The target is a group-specific protein from Bacillales.

Target sequence: MKKLLFSDSEKFSQSFGYSTWNELMDNSFHIFLIPPDAEWFATQLPNKNWAVWNDEGHSPFEYKEFMKWEEAIRYVRDIFEKNNYPVENWDPEGFEQQDDCYSQEPDKNKRIVD

Starting minibinder sequence: SEEERDREERRQIEELAAELRRIIREIKRENPGASKEKLLHLARKEALRLLFDHSGGWSDENRRLLVSRMRAVIEEELR

All structures and binding effects described here are model predictions, and experiments might show something different.

## Design 1: R49F

In helix 2 of the starting binder, R49 rests against target W21. Its mutation to phenylalanine is predicted to be severely damaging. The binder can no longer be placed reliably on the target, so no new contacts can be read. A flexible, charged side chain may suit this position better than a rigid hydrophobic ring.

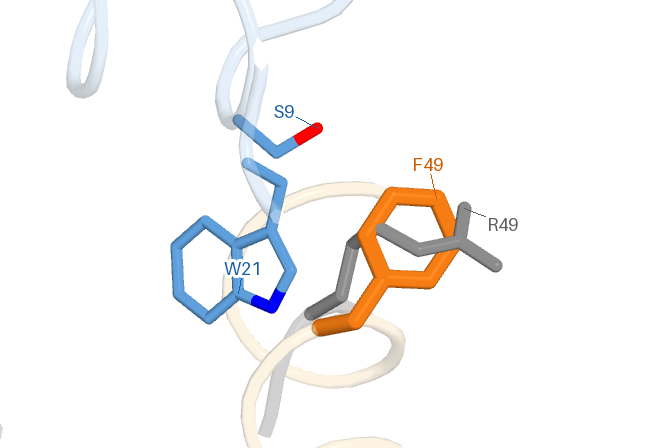
R49F near target S9 and W21, with the old side chain in gray, the new one in orange and target residues in blue. Dashes in these pictures mark polar contacts in a single prediction; a bond that most other predictions lack is treated as absent in the text.

## Design 2: K45A

Binder K45, also in helix 2, lies against target M25 and forms a backbone hydrogen bond with target W21. With alanine here, predicted binding is improved, and this design becomes the incumbent. A45 keeps both interactions, suggesting that neither needs the long lysine chain. Binder H41 now meets target R111 and binder R63 bonds to the backbone of target D55, although binder R71 loses its salt bridge to target D37. The benefit may come from this wider adjustment.

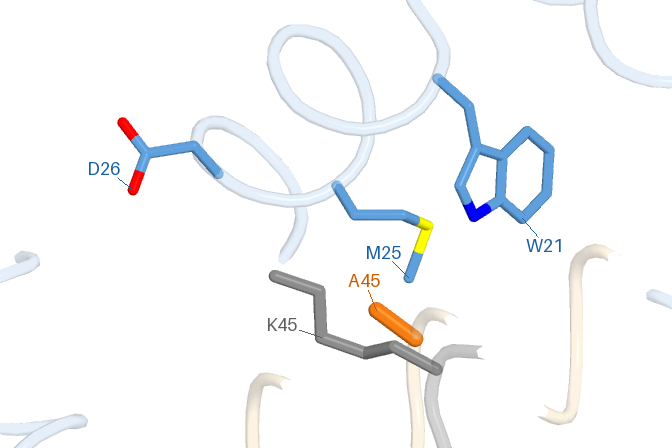
K45A with target W21, M25 and D26.

## Design 3: E14R

E14R reverses the charge of a helix 1 residue that has no lasting contact with the target. The mutation is predicted to be neutral and is not retained. The arginine also stays out of the interface, which probably explains the indifference to charge.

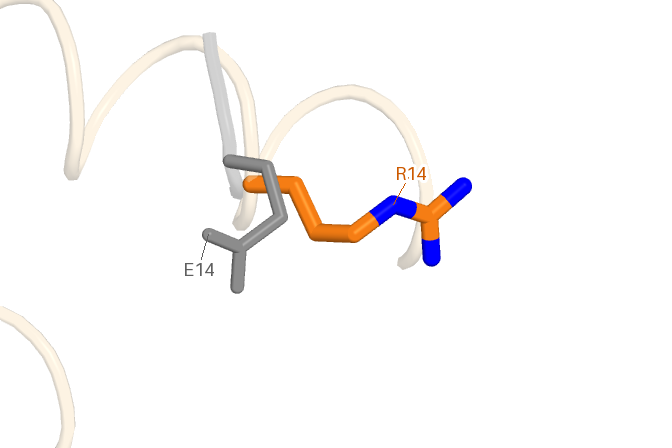
E14R, with no target residue near enough to be drawn.

## Design 4: A45R

Arginine replaces the incumbent's A45, which touches target M25 and bonds through its backbone to target W21. Predicted binding is essentially unchanged, and alanine stays. R45 preserves these contacts, adding a hydrogen bond to the M25 backbone and a salt bridge to target D26. These gains may be offset by the nearby positive charge of target R111 and by lost packing of binder H41 against R111 and binder L48 against M25.

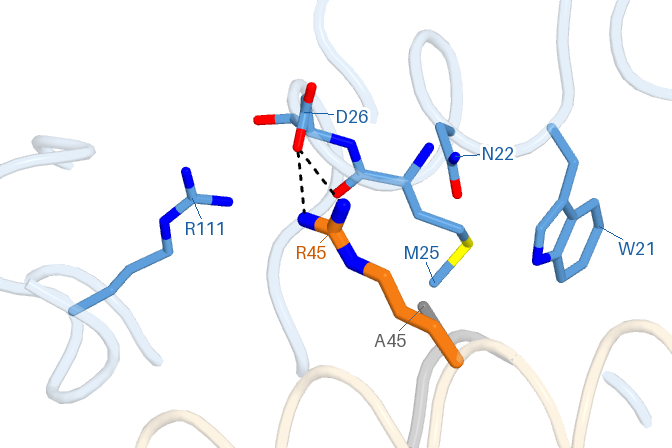
A45R among target W21, N22, M25, D26 and R111.

## Design 5: F52A

Binder F52, in helix 2, sits among target S9, F12, W21, W53, D55 and F61. Shortening it to alanine is predicted to weaken binding, so the incumbent stands. A52 gains a backbone hydrogen bond with target S59, but of its former partners only F61 remains. A methyl group is probably too small to fill this largely aromatic site.

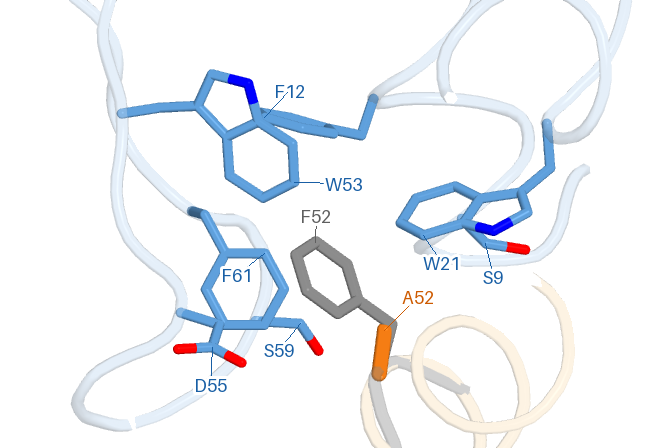
F52A with target S9, F12, W21, W53, D55, S59 and F61.

## Design 6: D53Y

Binder D53 hydrogen-bonds to target S7 and S9 and to the backbone of target D8 and S9. Tyrosine in its place is predicted to be strongly deleterious and is rejected. No dependable bound arrangement emerges. A compact carboxylate is well suited to accepting hydrogen bonds from hydroxyls and backbone amides, and a bulky phenol probably cannot reproduce that geometry.

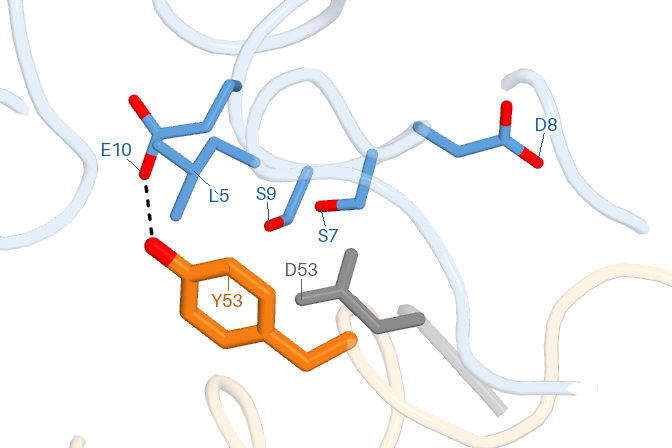
D53Y beside target L5, S7, D8, S9 and E10.

## Design 7: K38R

In the incumbent, K38 of helix 2 leans against target I112. Exchanging it for arginine is predicted to be tolerated, without an advantage that would displace lysine. R38 instead forms a salt bridge with target D26, while binder R64 comes against target D37. The new interactions appear to be worth about as much as the old one.

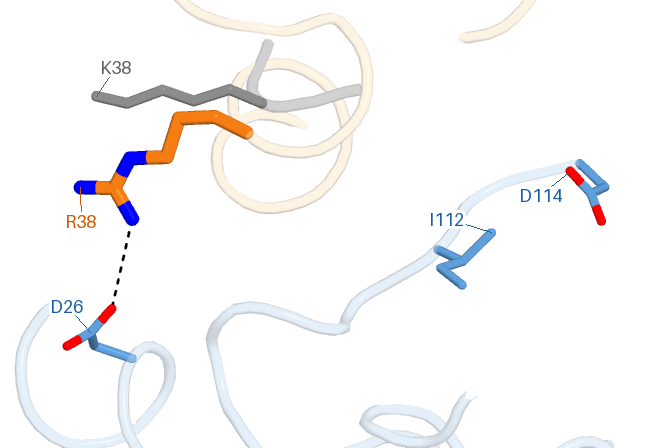
K38R with target D26, I112 and D114.

## Design 8: F52I

F52I puts a branched aliphatic side chain where the binder's phenylalanine meets target S9, F12, W21, W53, D55 and F61. The mutation is predicted to be advantageous and joins K45A in the incumbent. I52 retains S9, W21 and F61 and also reaches target D8 and S59. Binder H41 gains hydrogen bonds to target E93 and the backbone of target M25, whereas binder L48 parts from M25 and binder D53 from target S7. Taken with the alanine result, this suggests that the site needs hydrophobic bulk but not necessarily a ring.

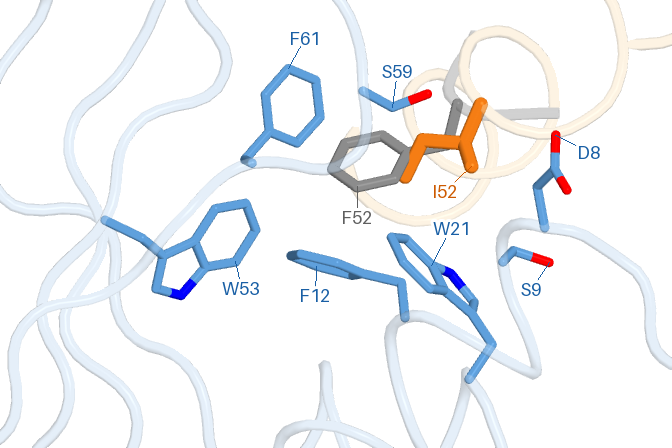
F52I among target D8, S9, F12, W21, W53, S59 and F61.

## Design 9: V67K

On helix 3, binder V67 lies against target D37. Lysine at this position is predicted to strengthen binding, making K45A/F52I/V67K the incumbent. K67 still touches D37 and adds both a salt bridge to target D55 and a hydrogen bond to its backbone. A long side chain ending in a positive charge plausibly complements this acidic patch better than valine does. Packing also develops between binder H41, R44 and I52 and target E93, H30 and F12, respectively.

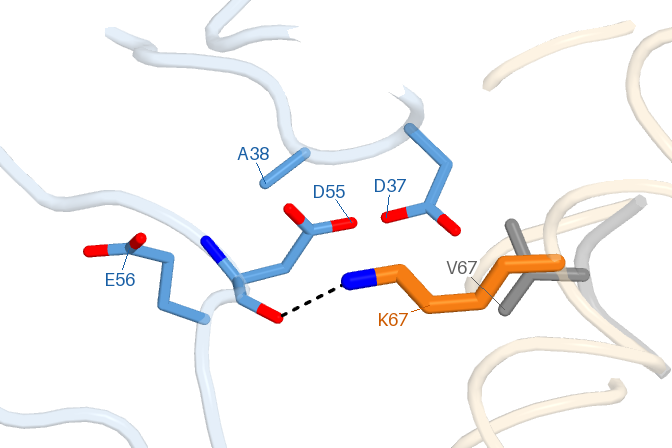
V67K with target D37, A38, D55 and E56.

## Design 10: L48I

Binder L48, in helix 2, nestles against target W21, F41, W53 and D55. Its isomer isoleucine leaves predicted binding about the same, and leucine is kept. I48 loses D55 but holds the aromatic partners, which suggests that they matter most here.

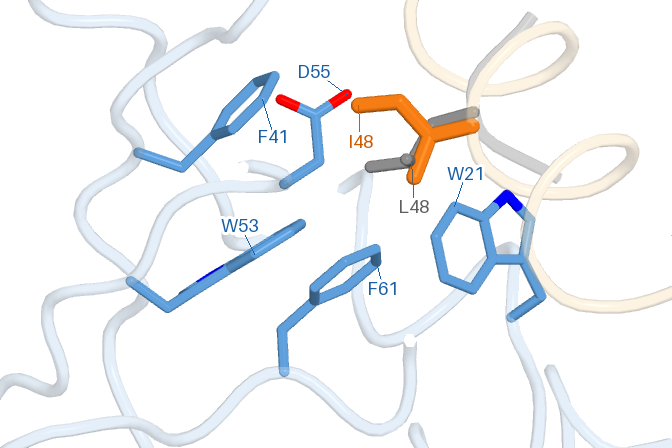
L48I with target W21, F41, W53, D55 and F61.

## Design 11: I52A

Alanine replaces the incumbent's I52, which contacts target D8, S9, F12, W21, S59 and F61. Predicted binding is sharply reduced, and isoleucine remains. A52 touches only S9, and a new contact between binder L48 and F61 does not make up the difference. As with F52A, the likely cost is an underfilled hydrophobic site.

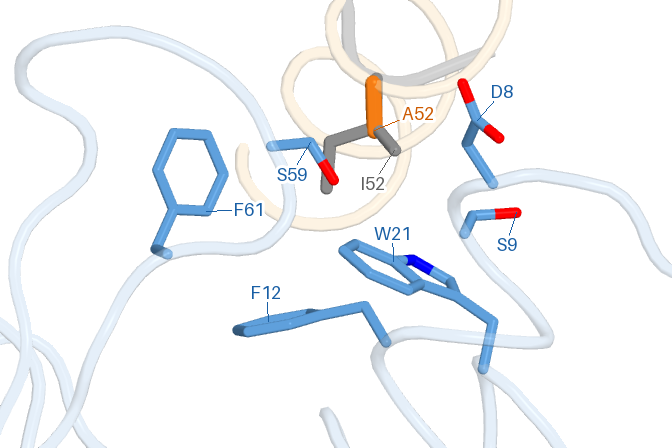
I52A among target D8, S9, F12, W21, S59 and F61.

## Design 12: L48P

L48P introduces proline into helix 2, where the binder's leucine meets target W21, F41, W53 and D55. It is predicted to be highly damaging and is discarded. P48 reaches only W21, and binder H41 loses interactions with target M25, E93 and R111. New hydrogen bonds form from binder D53 to target S7 and from binder R71 to the backbone of target P36. Besides covering less aromatic surface, proline lacks the amide hydrogen that a helix uses and may distort the binder.

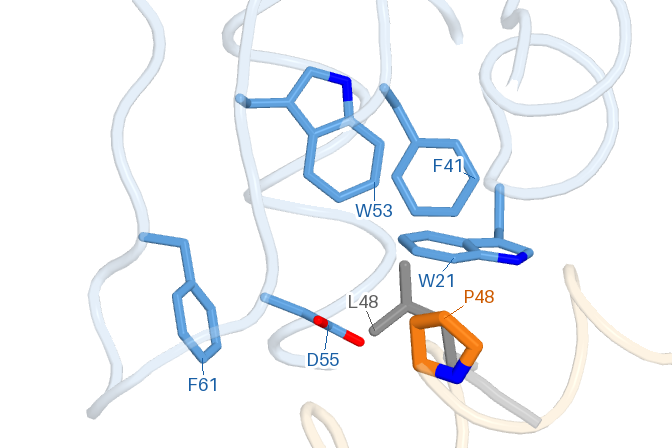
L48P with target W21, F41, W53, D55 and F61.

## Design 13: R44T

Binder R44, in helix 2, lies along target H30 and hydrogen-bonds to it. Mutation to threonine is predicted to be neutral, leaving the incumbent in place. T44 merely grazes target E39, and binder I52 loses touch with target F12. The H30 interaction therefore seems dispensable.

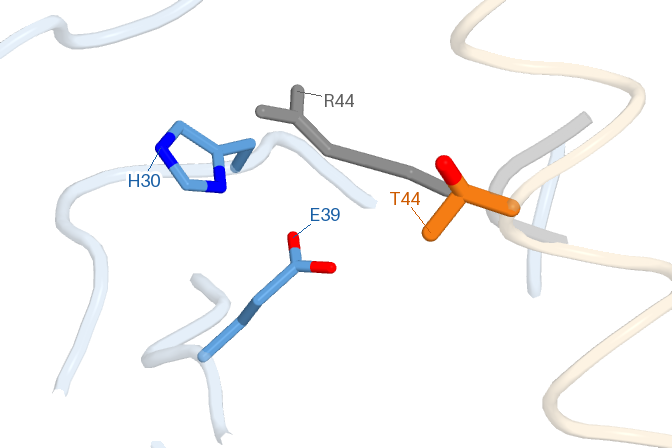
R44T near target H30 and E39.

## Design 14: K38Q

Glutamine replaces binder K38, which in this incumbent only brushes target R111 and I112. Predicted binding is effectively unchanged, and the mutation is not carried forward. Q38 settles against R111 with a hydrogen bond between their backbones. Binder E37 also meets R111, and binder R44 forms a salt bridge with target E93. As with K38R, new contacts bring no clear benefit, perhaps because this position is peripheral.

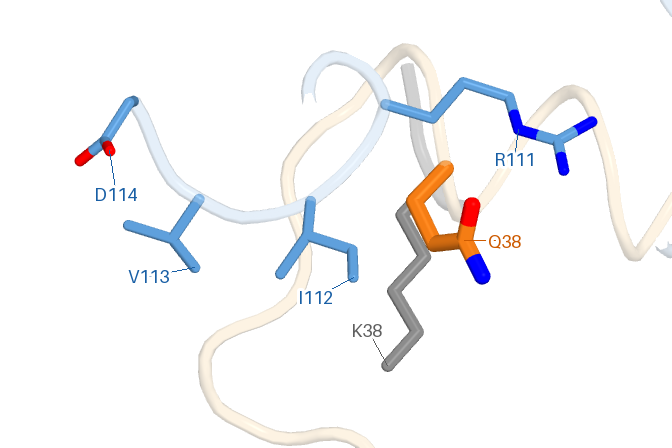
K38Q beside target R111, I112, V113 and D114.

## Design 15: A45L

A45L enlarges the binder residue that touches target M25 and makes a backbone hydrogen bond with target W21. The change is predicted to be deleterious, so alanine is retained. L45 keeps M25 but loses the W21 bond, and binder H41 loses its links to target E93 and the M25 backbone. Salt bridges from binder K67 and R71 to target D37 do not compensate. Since arginine is tolerated here, leucine's shape is a likelier cause than size alone.

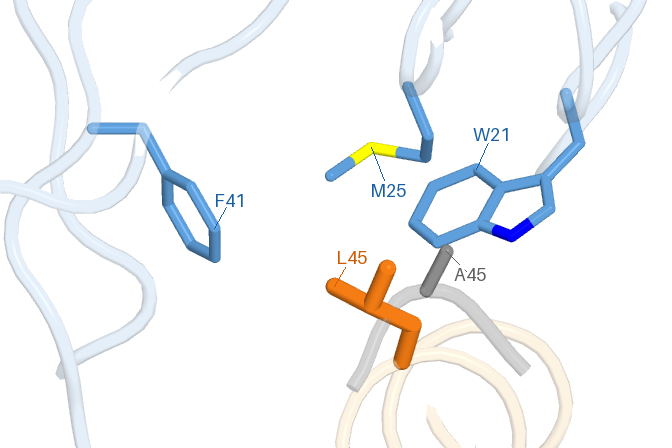
A45L with target W21, M25 and F41.

## Design 16: L48R

Arginine takes the place of binder L48 against target W21, F41, W53 and D55. This is predicted to weaken binding greatly, and the incumbent holds. R48 keeps W21 and F41 and forms salt bridges with target E39 and D55, but W53 is lost, as are the links from binder H41 to target M25 and E93. Partly burying a charge among aromatic rings probably costs more than the salt bridges return.

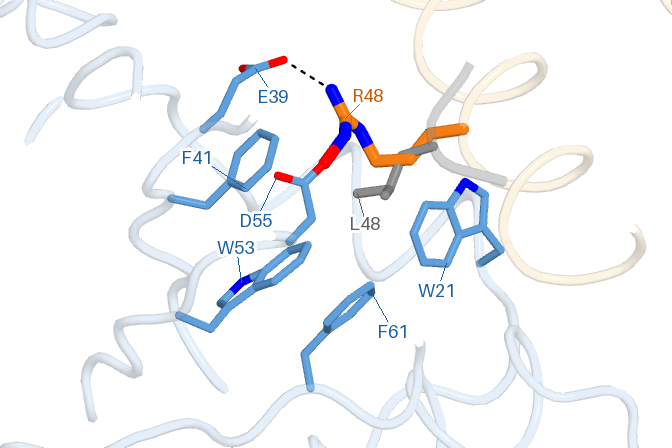
L48R among target W21, E39, F41, W53, D55 and F61.

## Design 17: R44Q

R44Q substitutes a neutral amide for the binder arginine that contacts and hydrogen-bonds to target H30. Predicted binding is reduced, and arginine stays. Like threonine, Q44 has only a glancing contact with target E39, and binder I52 separates from target F12. In addition, binder H41 no longer rests against target E93, and binder R71 loses its salt bridge to E39. These indirect losses may matter, since the local contacts do not explain why glutamine and threonine differ.

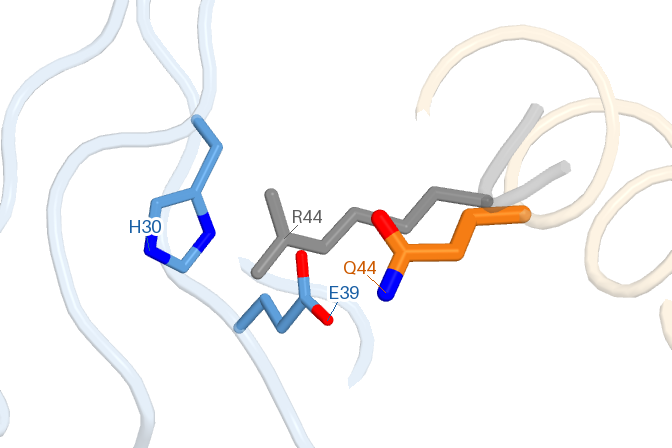
R44Q near target H30 and E39.

## Design 18: A45W

Tryptophan replaces binder A45 beside target M25 and W21. The mutation is predicted to be tolerated but offers no clear gain and is not adopted. W45 preserves the backbone hydrogen bond and spreads across target W21, L24, M25, S28, F41 and W53. As with leucine, binder H41 loses its bonds to target E93 and the M25 backbone, but here the broader packing and the intact W21 bond may balance that loss.

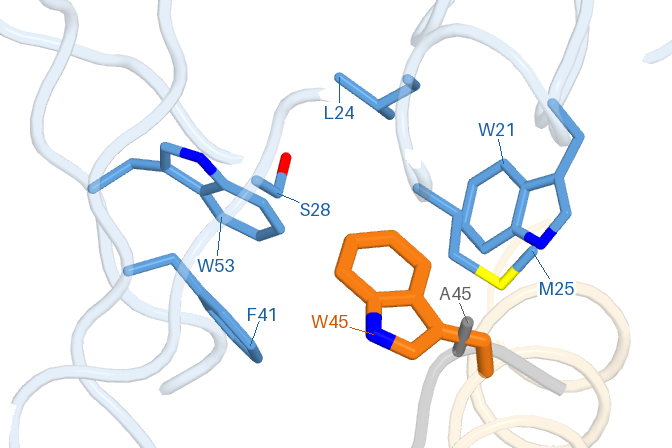
A45W with target W21, L24, M25, S28, F41 and W53.

## The final design and the target's preferences

The best design overall is K45A/F52I/V67K, which has a confidently modelled interface and much better predicted binding than the start.

Final sequence: SEEERDREERRQIEELAAELRRIIREIKRENPGASKEKLLHLARAEALRLLIDHSGGWSDENRRLLKSRMRAVIEEELR

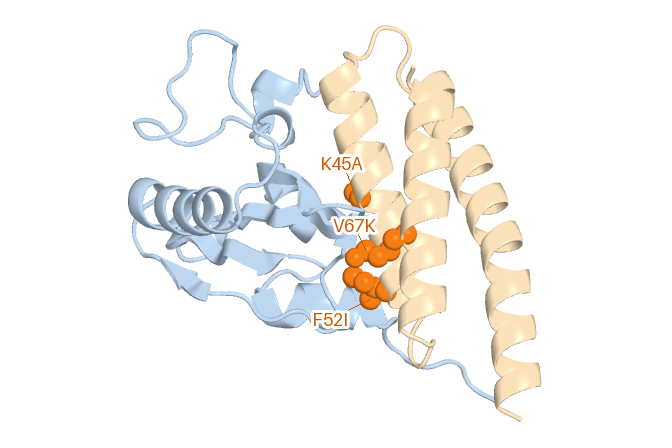
The final complex, with the target in pale blue, the binder in pale orange and side chains that differ from the start as orange spheres.

The predictions favor a binder whose helix 2 presents medium-sized aliphatic side chains to target F12, W21, F41, W53 and F61. Binder position 48 suits leucine or isoleucine, and position 52 prefers isoleucine to phenylalanine. Around this core, they favor binder D53 for hydrogen bonding to target D8 and S9, binder R49 against target W21, and binder K67 beside the acidic target D37 and D55, although each preference rests on a single comparison.

At binder position 45, alanine suffices, and arginine and tryptophan are tolerated. Position 44 accepts arginine or threonine, while positions 14 and 38 are indifferent to the mutations tried. The predictions argue most strongly against proline or arginine at 48, phenylalanine at 49, alanine at 52 and tyrosine at 53, and also against glutamine at 44 and leucine at 45. Additional salt bridges are not expected to repay a disturbance of the hydrophobic core.